The target is the ATP-PPase domain of the glutamine-hydrolyzing GMP synthase from Blochmanniella floridana.

Target sequence: WKPVYIVKNIIKTIKKVVGQDRVVLAFSGGIDSLVTALLLKYAINHEQFVCVFVNNGLLCCNEINRISNFCKKYQDLNIIHLSEEKRFLSALTGVIDPEEKRKIIGKIFVEIFQAQISQLKNIKWLAQGTIYSDVIESGMSCASANIIKSHHNVGGFPSSVNIQLLEPIKDLFKDEVRNIGLYLGLPLNVVNQ

Starting minibinder, 80 residues: QNPISGAALAQFDEAAKDPKAYGAHVREQQRAVVKNLPGVEERWDAAWERYKETGSDEDDDRLLDLLLEGFERNLERRQQ

Folding the sequences together gives this model.
């Protein structure tokens, strides 16, 4: 197993699929999204994609520091930071059931991304760091599918562009993503999280 | 780093109006990976000159191979 062949194929696929199109990356700050951002960085021009990070107030200090350090190292990336802590806190107040919490969090993410995509011109791709374990669990693409379906709703927003899902690492296991992260230059302490 | 959403959105949309002005940035990012790697940097620069002449998929693929060699060489340095 060699990262070089996997990375080559992913970069070539991104270049072929995206061409000159514009991309929004759902950027969680987890290792999968960091690796996805770097693969996009080396596959397409930085004018073609923007990373959208939503701070939901549920991240610990180590996670926030990791994201901050990444942004400092890769200043050429277009990363939009949305501070939505109060919105998530208000919606989760009094909610005890973990399943209900996940549903509320997912709904708010859909609303935020719908708004962002509608404000950007000619977005054709929603990119996400989906990995193989996420695909097997089902429902992982549910939030992304709801964003895409809502964007195609002609009565809601003035966009005429069909949005498609881009999942460059969906065939990879977590350990493969970590090894690719090292290969692309992420430090060991970042990839072992 | 400029995380301010309003300004970043305006810059991103401005770039969409003139994609040729920004079209070479991915090559600059790729070259930065091989910078100061003896043997790799020189071959990358030579392959880039050929690609500028030919525009061929084959020459583009050669640049990608050198980028990947750059990642491998940089990883070896970090693990020593």
């Amino acid at each position: 197993w060699k990262p070089v062949y996997i990375v080559k194929n992913i970069i070539k696929t991104i270049k072929k699929v995206v061409g000159q199109d514009r991309v929004v990356l759902a950027f969680s700050g987890g290792i999968d999204s960091l690796v996805t951002a770097l693969l996009l960085k080396y596959a397409i021009n930085h004018e073609q994609f923007v990373c959208v990070f939503v701070n939901n107030g549920l991240l610990c200090c180590n996670e926030i520091n990791r994201i901050s350090n990444f942004c400092k190292k890769y200043q050429d990336l277009n990363i939009i930071h949305l501070s939505e802590e109060k919105r998530f806190l208000s919606a989760l107040t009094g909610v005890i059931d973990p399943e209900e919490k996940r549903k509320i969090i997912g709904k708010i993410f859909v609303e935020i991304f719908q708004a962002q995509i509608s404000q950007l011109k000619n977005i054709k791709w929603l990119a996400q760091g989906t990995i193989y374990s996420d695909v097997i669990e089902s429902g992982m693409s549910c939030a992304s599918a709801n964003i895409i379906k809502s964007h195609h709703n002609v009565g809601g927003f003035p966009s005429s562009v069909n949005i498609q899902l881009l999942e460059p690492i969906k065939d990879l296991f977590k350990d493969e993503v970590r090894n690719i992260g090292l290969y692309l230059g992420l430090p060991l302490n970042v990839v072992n999280q | 780093q400029n995380p301010i959403s309003g300004a970043a959105l305006a810059q991103f949309d401005e770039a969409a109006k003139d994609p040729k002005a920004y079209g070479a940035h991915v090559r600059e990012q790729q070259r930065a990976v091989v910078k100061n790697l003896p043997g790799v940097e020189e071959r990358w620069d030579a392959a880039w000159e050929r690609y500028k002449e030919t525009g061929s998929d084959e020459d583009d693929d050669r640049l990608l191979d050198l980028l990947l060699e750059g990642f491998e060489r940089n990883l070896e340095r970090r693990q020593q």

All structures and effects on binding described here are a computational model's predictions, and none has been measured.

## Mutant 1: A24N

A24N, in the binder's second helix, leaves predicted binding about the same. Ala24 has no consistent partner on the target, and the longer, polar asparagine only grazes the target's Asn45. The position seems too peripheral for this swap to matter, and the starting design is kept.

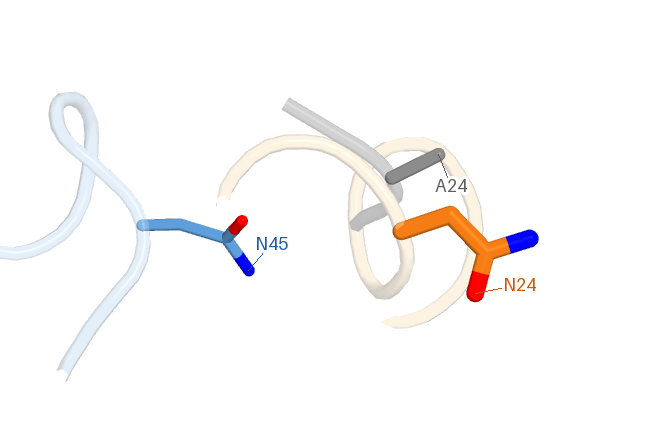
A24N beside the target's Asn45, with the old side chain in gray, the new one in orange and target residues in blue. Throughout, dashed lines are the polar contacts of just the one model drawn; some don't hold up in repeat predictions, and the text doesn't count them.

## Mutant 2: E72I

With E72I in helix 4, the modelled interaction gets much weaker. Glu72 only brushes the target's Tyr183, yet with isoleucine there the binder can no longer be placed reliably. The contacts do not explain so large an effect. The mutation is dropped.

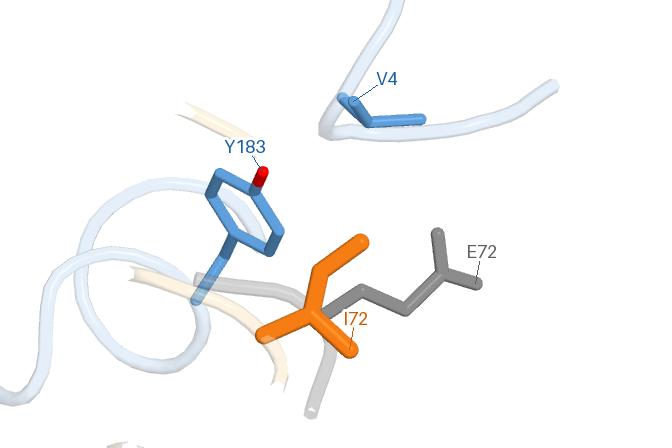
E72I with the target's Val4 and Tyr183.

## Mutant 3: F12L, D61Y and L75W

Together, F12L, D61Y and L75W score far below the starting design and are discarded. Originally, Phe12 in helix 1 nestles among target residues including Arg22, Phe49 and Leu120. In helix 4, Asp61 forms salt bridges with the target's Lys8 and Lys12, while Leu75 rests on its Leu182 and Tyr183. The mutant has no dependable pose. Lost charge pairing or crowding by tryptophan could be responsible, but no single mutation can be blamed.

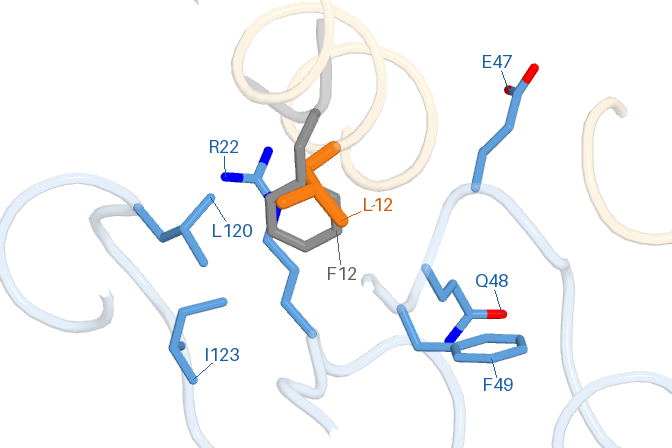
F12L, with the old binder laid onto the new pose and the target's Arg22, Glu47, Gln48, Phe49, Leu120 and Ile123 drawn.

## Mutant 4: F12A

F12A makes little difference to predicted binding and is not kept. Of the aromatic ring's broad set of target partners, alanine retains only Glu47. Meanwhile the binder's Ile4 settles against the target's Ile80 and Leu120, which may compensate. A side chain can look central to an interface and still be dispensable in the model.

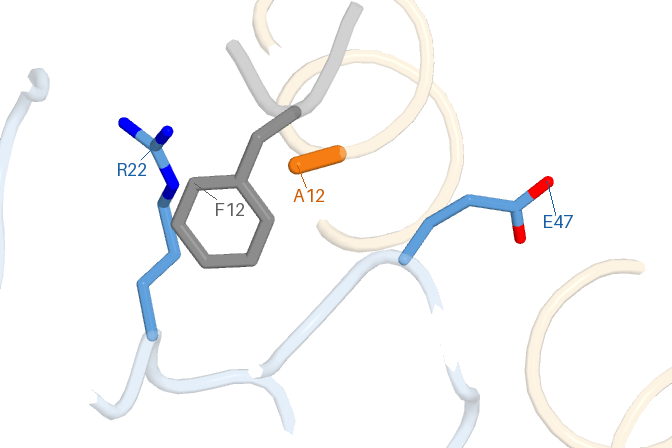
F12A near the target's Arg22 and Glu47, with the old binder superimposed on the new pose.

## Mutant 5: F12L, V26F and F71L

The combination of F12L, V26F and F71L is predicted to strengthen binding slightly, and becomes the best design so far. Leu12 keeps a backbone hydrogen bond to the target's Arg22 and stays against Glu47 and Gln48, but gives up the hydrophobic patch around Leu120. In helix 2, the larger Phe26 reaches the target's Asn45 as well as Tyr42 and Ile44. In helix 4, Leu71 covers the same target residues as phenylalanine did: Tyr42, Tyr183 and Leu184. This mutant alone cannot show which change helps.

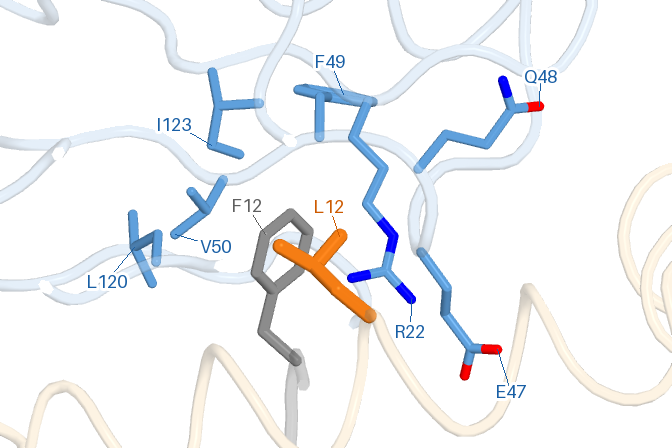
F12L among the target's Arg22, Glu47, Gln48, Phe49, Val50, Leu120 and Ile123.

## Mutant 6: Y22F

Y22F scores about level with the best design so far. Tyr22, in helix 2, lies against the target's Glu47. Without its hydroxyl, the residue also meets the target's Asn45 and Gln48 and makes a backbone hydrogen bond to Asn45. These contacts bring no clear net gain, so tyrosine stays.

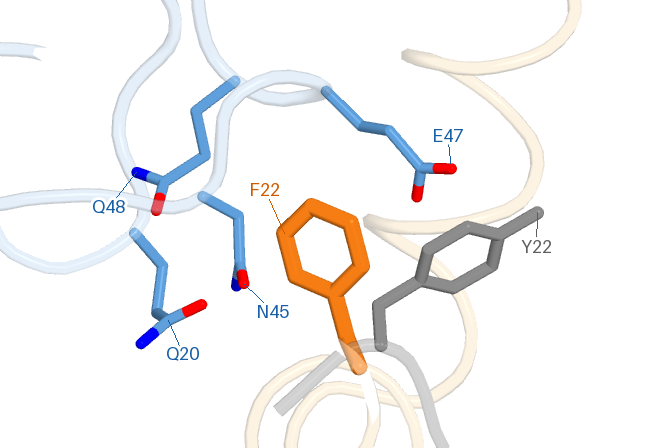
Y22F with the target's Gln20, Asn45, Glu47 and Gln48.

## Mutant 7: S5T

After S5T, in the binder's N-terminal loop, the modelled interaction is about as strong as before. Serine hydrogen-bonds to the target's Gln116 and Gln119, whereas threonine merely skims Asn78 and Ile80. The pose shifts and the binder's Pro3 and Ile4 find new contacts, suggesting that this loop has several comparable ways to lie. Ser5 is retained.

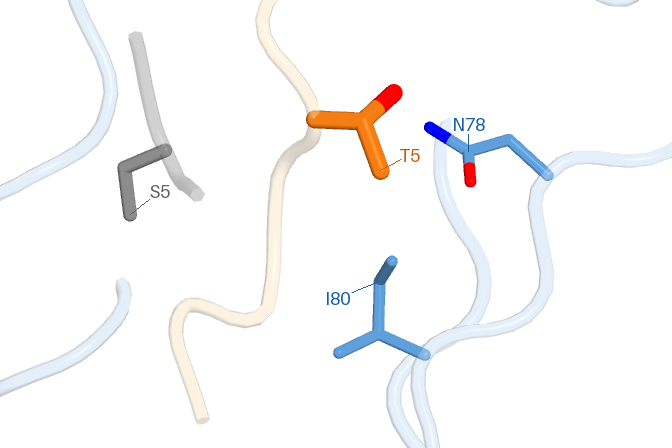
S5T near the target's Asn78 and Ile80, with the old binder overlaid on the new pose.

## Mutant 8: D61S

D61S is predicted to weaken binding. The negatively charged Asp61 pairs with both Lys8 and Lys12 on a target helix. Short, neutral serine manages only a hydrogen bond to Lys12, and the binder shifts position. The lysines probably need an opposite charge rather than just a polar neighbor, and Asp61 stays.

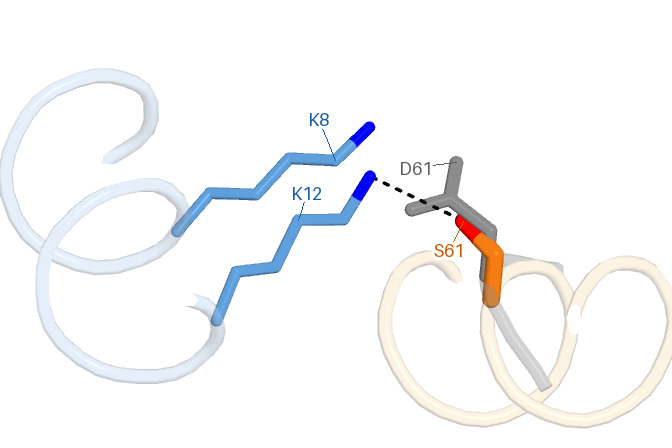
D61S facing the target's Lys8 and Lys12.

## Mutant 9: F26V

F26V, which restores the original residue, scores far below the best design so far. Valine still touches the target's Ile44 and Asn45 but no longer Tyr42, and the binder's N-terminal contacts rearrange. A short side chain branched close to the backbone may fill this site poorly, and valine is also a modest helix former. The reversal suggests that V26F contributes to the gain in mutant 5, and Phe26 is carried forward.

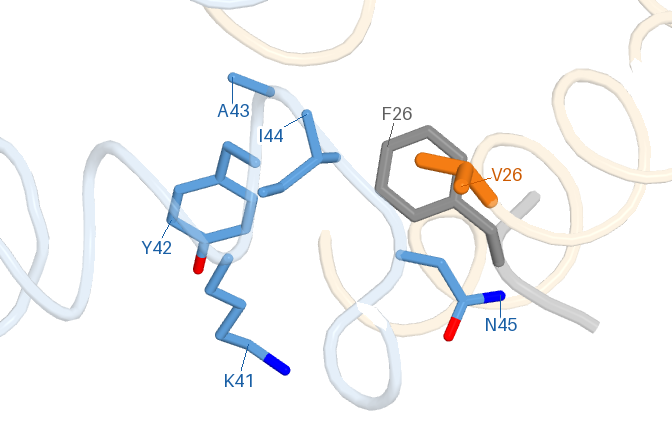
F26V beside the target's Lys41, Tyr42, Ala43, Ile44 and Asn45.

## Mutant 10: W48L

With W48L in helix 3, the modelled interaction gets stronger, making this the best design so far. Neither tryptophan nor leucine has a lasting contact with the target, so the effect is presumably indirect, perhaps through the packing of the binder's own helices. In the shifted pose, the binder's Tyr22 meets the target's Gln20 and hydrogen-bonds to Gln48, while the binder's Gln29 hydrogen-bonds to the target's His46.

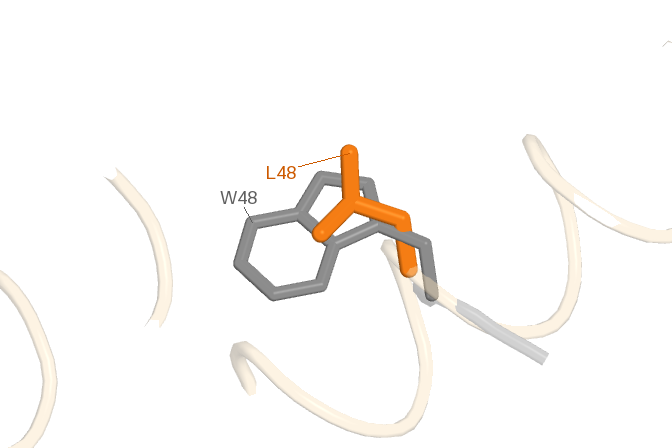
W48L, with no target residue near enough to be drawn.

## Mutant 11: L12Y, Q30V and L68E

Combining L12Y, Q30V and L68E is predicted to weaken binding greatly, and none is kept. Beforehand, Leu12 touches the target's Glu47 and Gln48, Gln30 hydrogen-bonds to the backbone of its Tyr42, and Leu68 sits against its Val4, Lys8 and Tyr183. The mutant's placement is too uncertain to assign contacts. Valine's side chain cannot form that hydrogen bond, and glutamate brings a charge to a largely nonpolar site. Either could hurt, but the mutations are not tested separately.

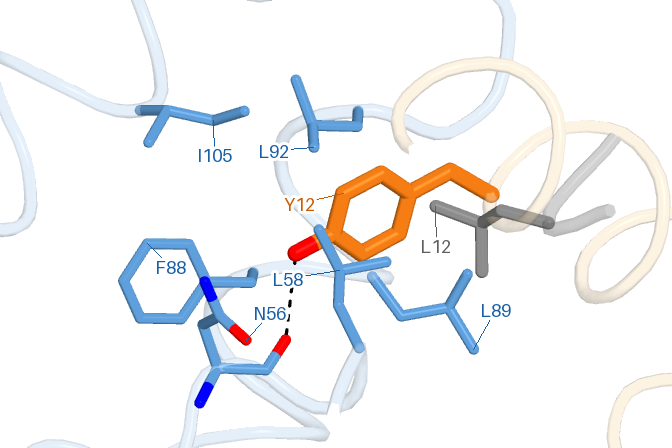
L12Y, with the old binder laid onto the new pose and the target's Asn56, Leu58, Phe88, Leu89, Leu92 and Ile105 drawn.

## Mutant 12: A8Y, Y22L and D61Y

The mutant carrying A8Y, Y22L and D61Y scores far below the best design so far and is set aside. In helix 1, Tyr8 gains a hydrogen bond to the target's Asn78, where alanine had no regular contact. However, Leu22 loses the target's Gln20 and Gln48, keeping only Asn45, and Tyr61 trades its salt bridges for simple contact with the target's Lys12. A cost for losing that charge would agree with D61S, although the other mutations may share responsibility.

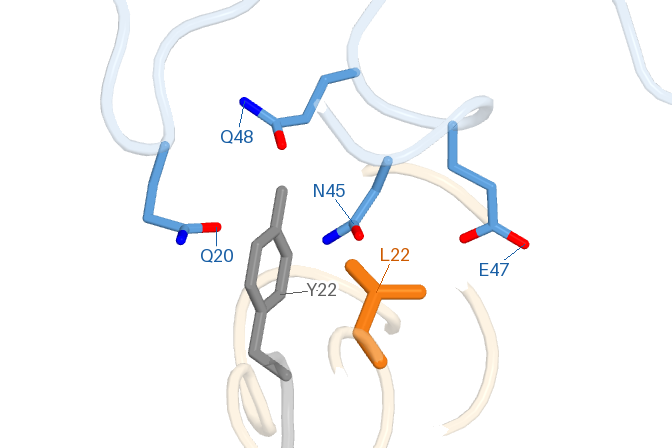
Y22L with the target's Gln20, Asn45, Glu47 and Gln48.

## Mutant 13: F26L

F26L is predicted to strengthen binding and joins the best design so far. Leucine lets go of the target's Tyr42 but stays against Ala43, Ile44 and Asn45, adding a backbone hydrogen bond to Asn45. The binder's Leu12 and His25 now reach that asparagine too. Losing Tyr42 is therefore unlikely to explain the valine result by itself. Leucine may offer more reach than valine while letting helix 2 settle more snugly than a rigid ring does.

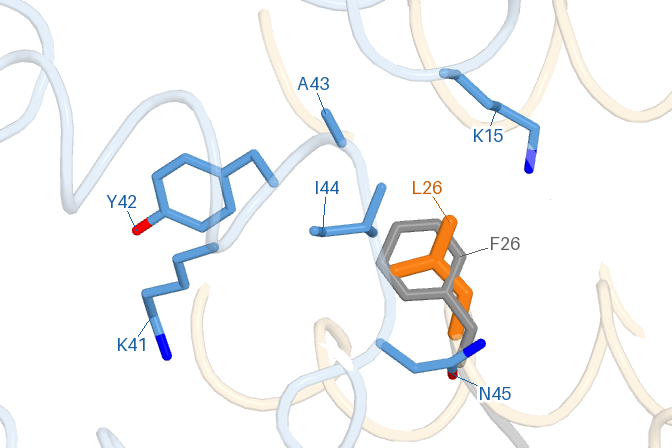
F26L with the target's Lys15 and the stretch from Lys41 to Asn45.

## Mutant 14: R27L

When R27L is made in helix 2, the modelled interaction gets weaker. Arg27 sits near the target's Lys15, so removing its like charge might seem helpful. Leucine, however, finds no stable target contact, and the binder's N-terminal loop rearranges. The contacts offer no clear reason for the loss, and arginine is kept.

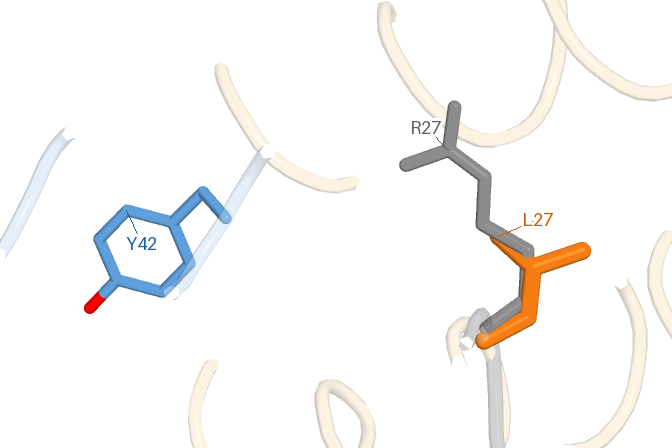
R27L with the target's Tyr42.

## Mutant 15: V33A

V33A, also in helix 2, leaves predicted binding essentially unchanged. Valine leans on the target's Tyr42, which the smaller alanine scarcely reaches. That contact may be minor, or offset by a new one between the binder's Glu72 and the target's Tyr183. The mutation is not adopted.

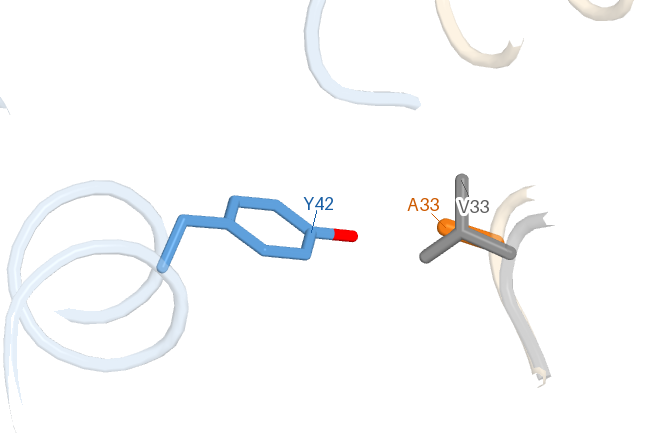
V33A near the target's Tyr42.

## The final design and what the target favors

Mutant 13 is the best design overall. It carries F12L, V26L, W48L and F71L, has a confidently modelled interface, and is predicted to bind far more strongly than the starting design.

Final sequence: QNPISGAALAQLDEAAKDPKAYGAHLREQQRAVVKNLPGVEERWDAALERYKETGSDEDDDRLLDLLLEGLERNLERRQQ

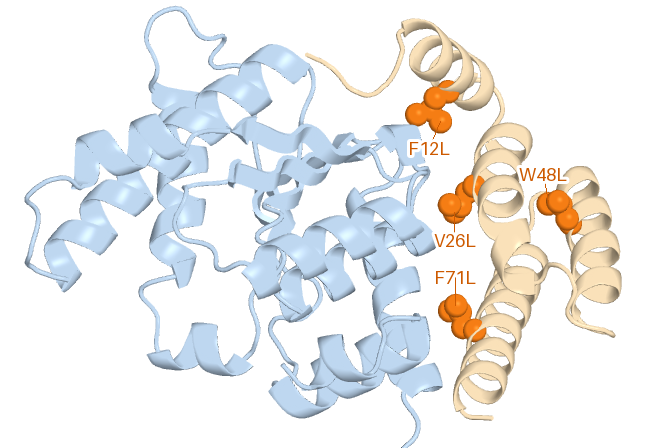
The whole final complex, with the target in pale blue, the binder in pale orange and side chains that differ from the start as orange spheres.

The predictions favor a helix 4 that combines acidic and hydrophobic side chains. The binder's Asp60, Asp61 and Asp65 pair with the target's cluster of Lys8, Lys12 and Lys15, though only Asp61 is tested alone. The binder's Leu64, Leu67, Leu68, Leu71 and Leu75 cover a target surface that includes Val4, Ile11, Tyr42 and Tyr183.

On helix 2, position 26 does best with leucine, followed by phenylalanine and then valine, against the target's Ala43 to Asn45. Around it, the binder's Tyr22, His25, Gln29 and Gln30 supply hydrogen bonds to the target's stretch from Tyr42 to Gln48. Away from the interface, leucine is favored over tryptophan at binder position 48, while positions 5, 12, 24 and 33 tolerate the single substitutions tried.

The predictions argue against neutralizing the binder's Asp61, returning position 26 to valine, or replacing Arg27 with leucine or Glu72 with isoleucine, even though those last two charged residues show little useful contact. Bulk at binder position 75, charge at 68 and loss of the hydrogen bond at 30 also call for caution, although that evidence comes only from combined mutations.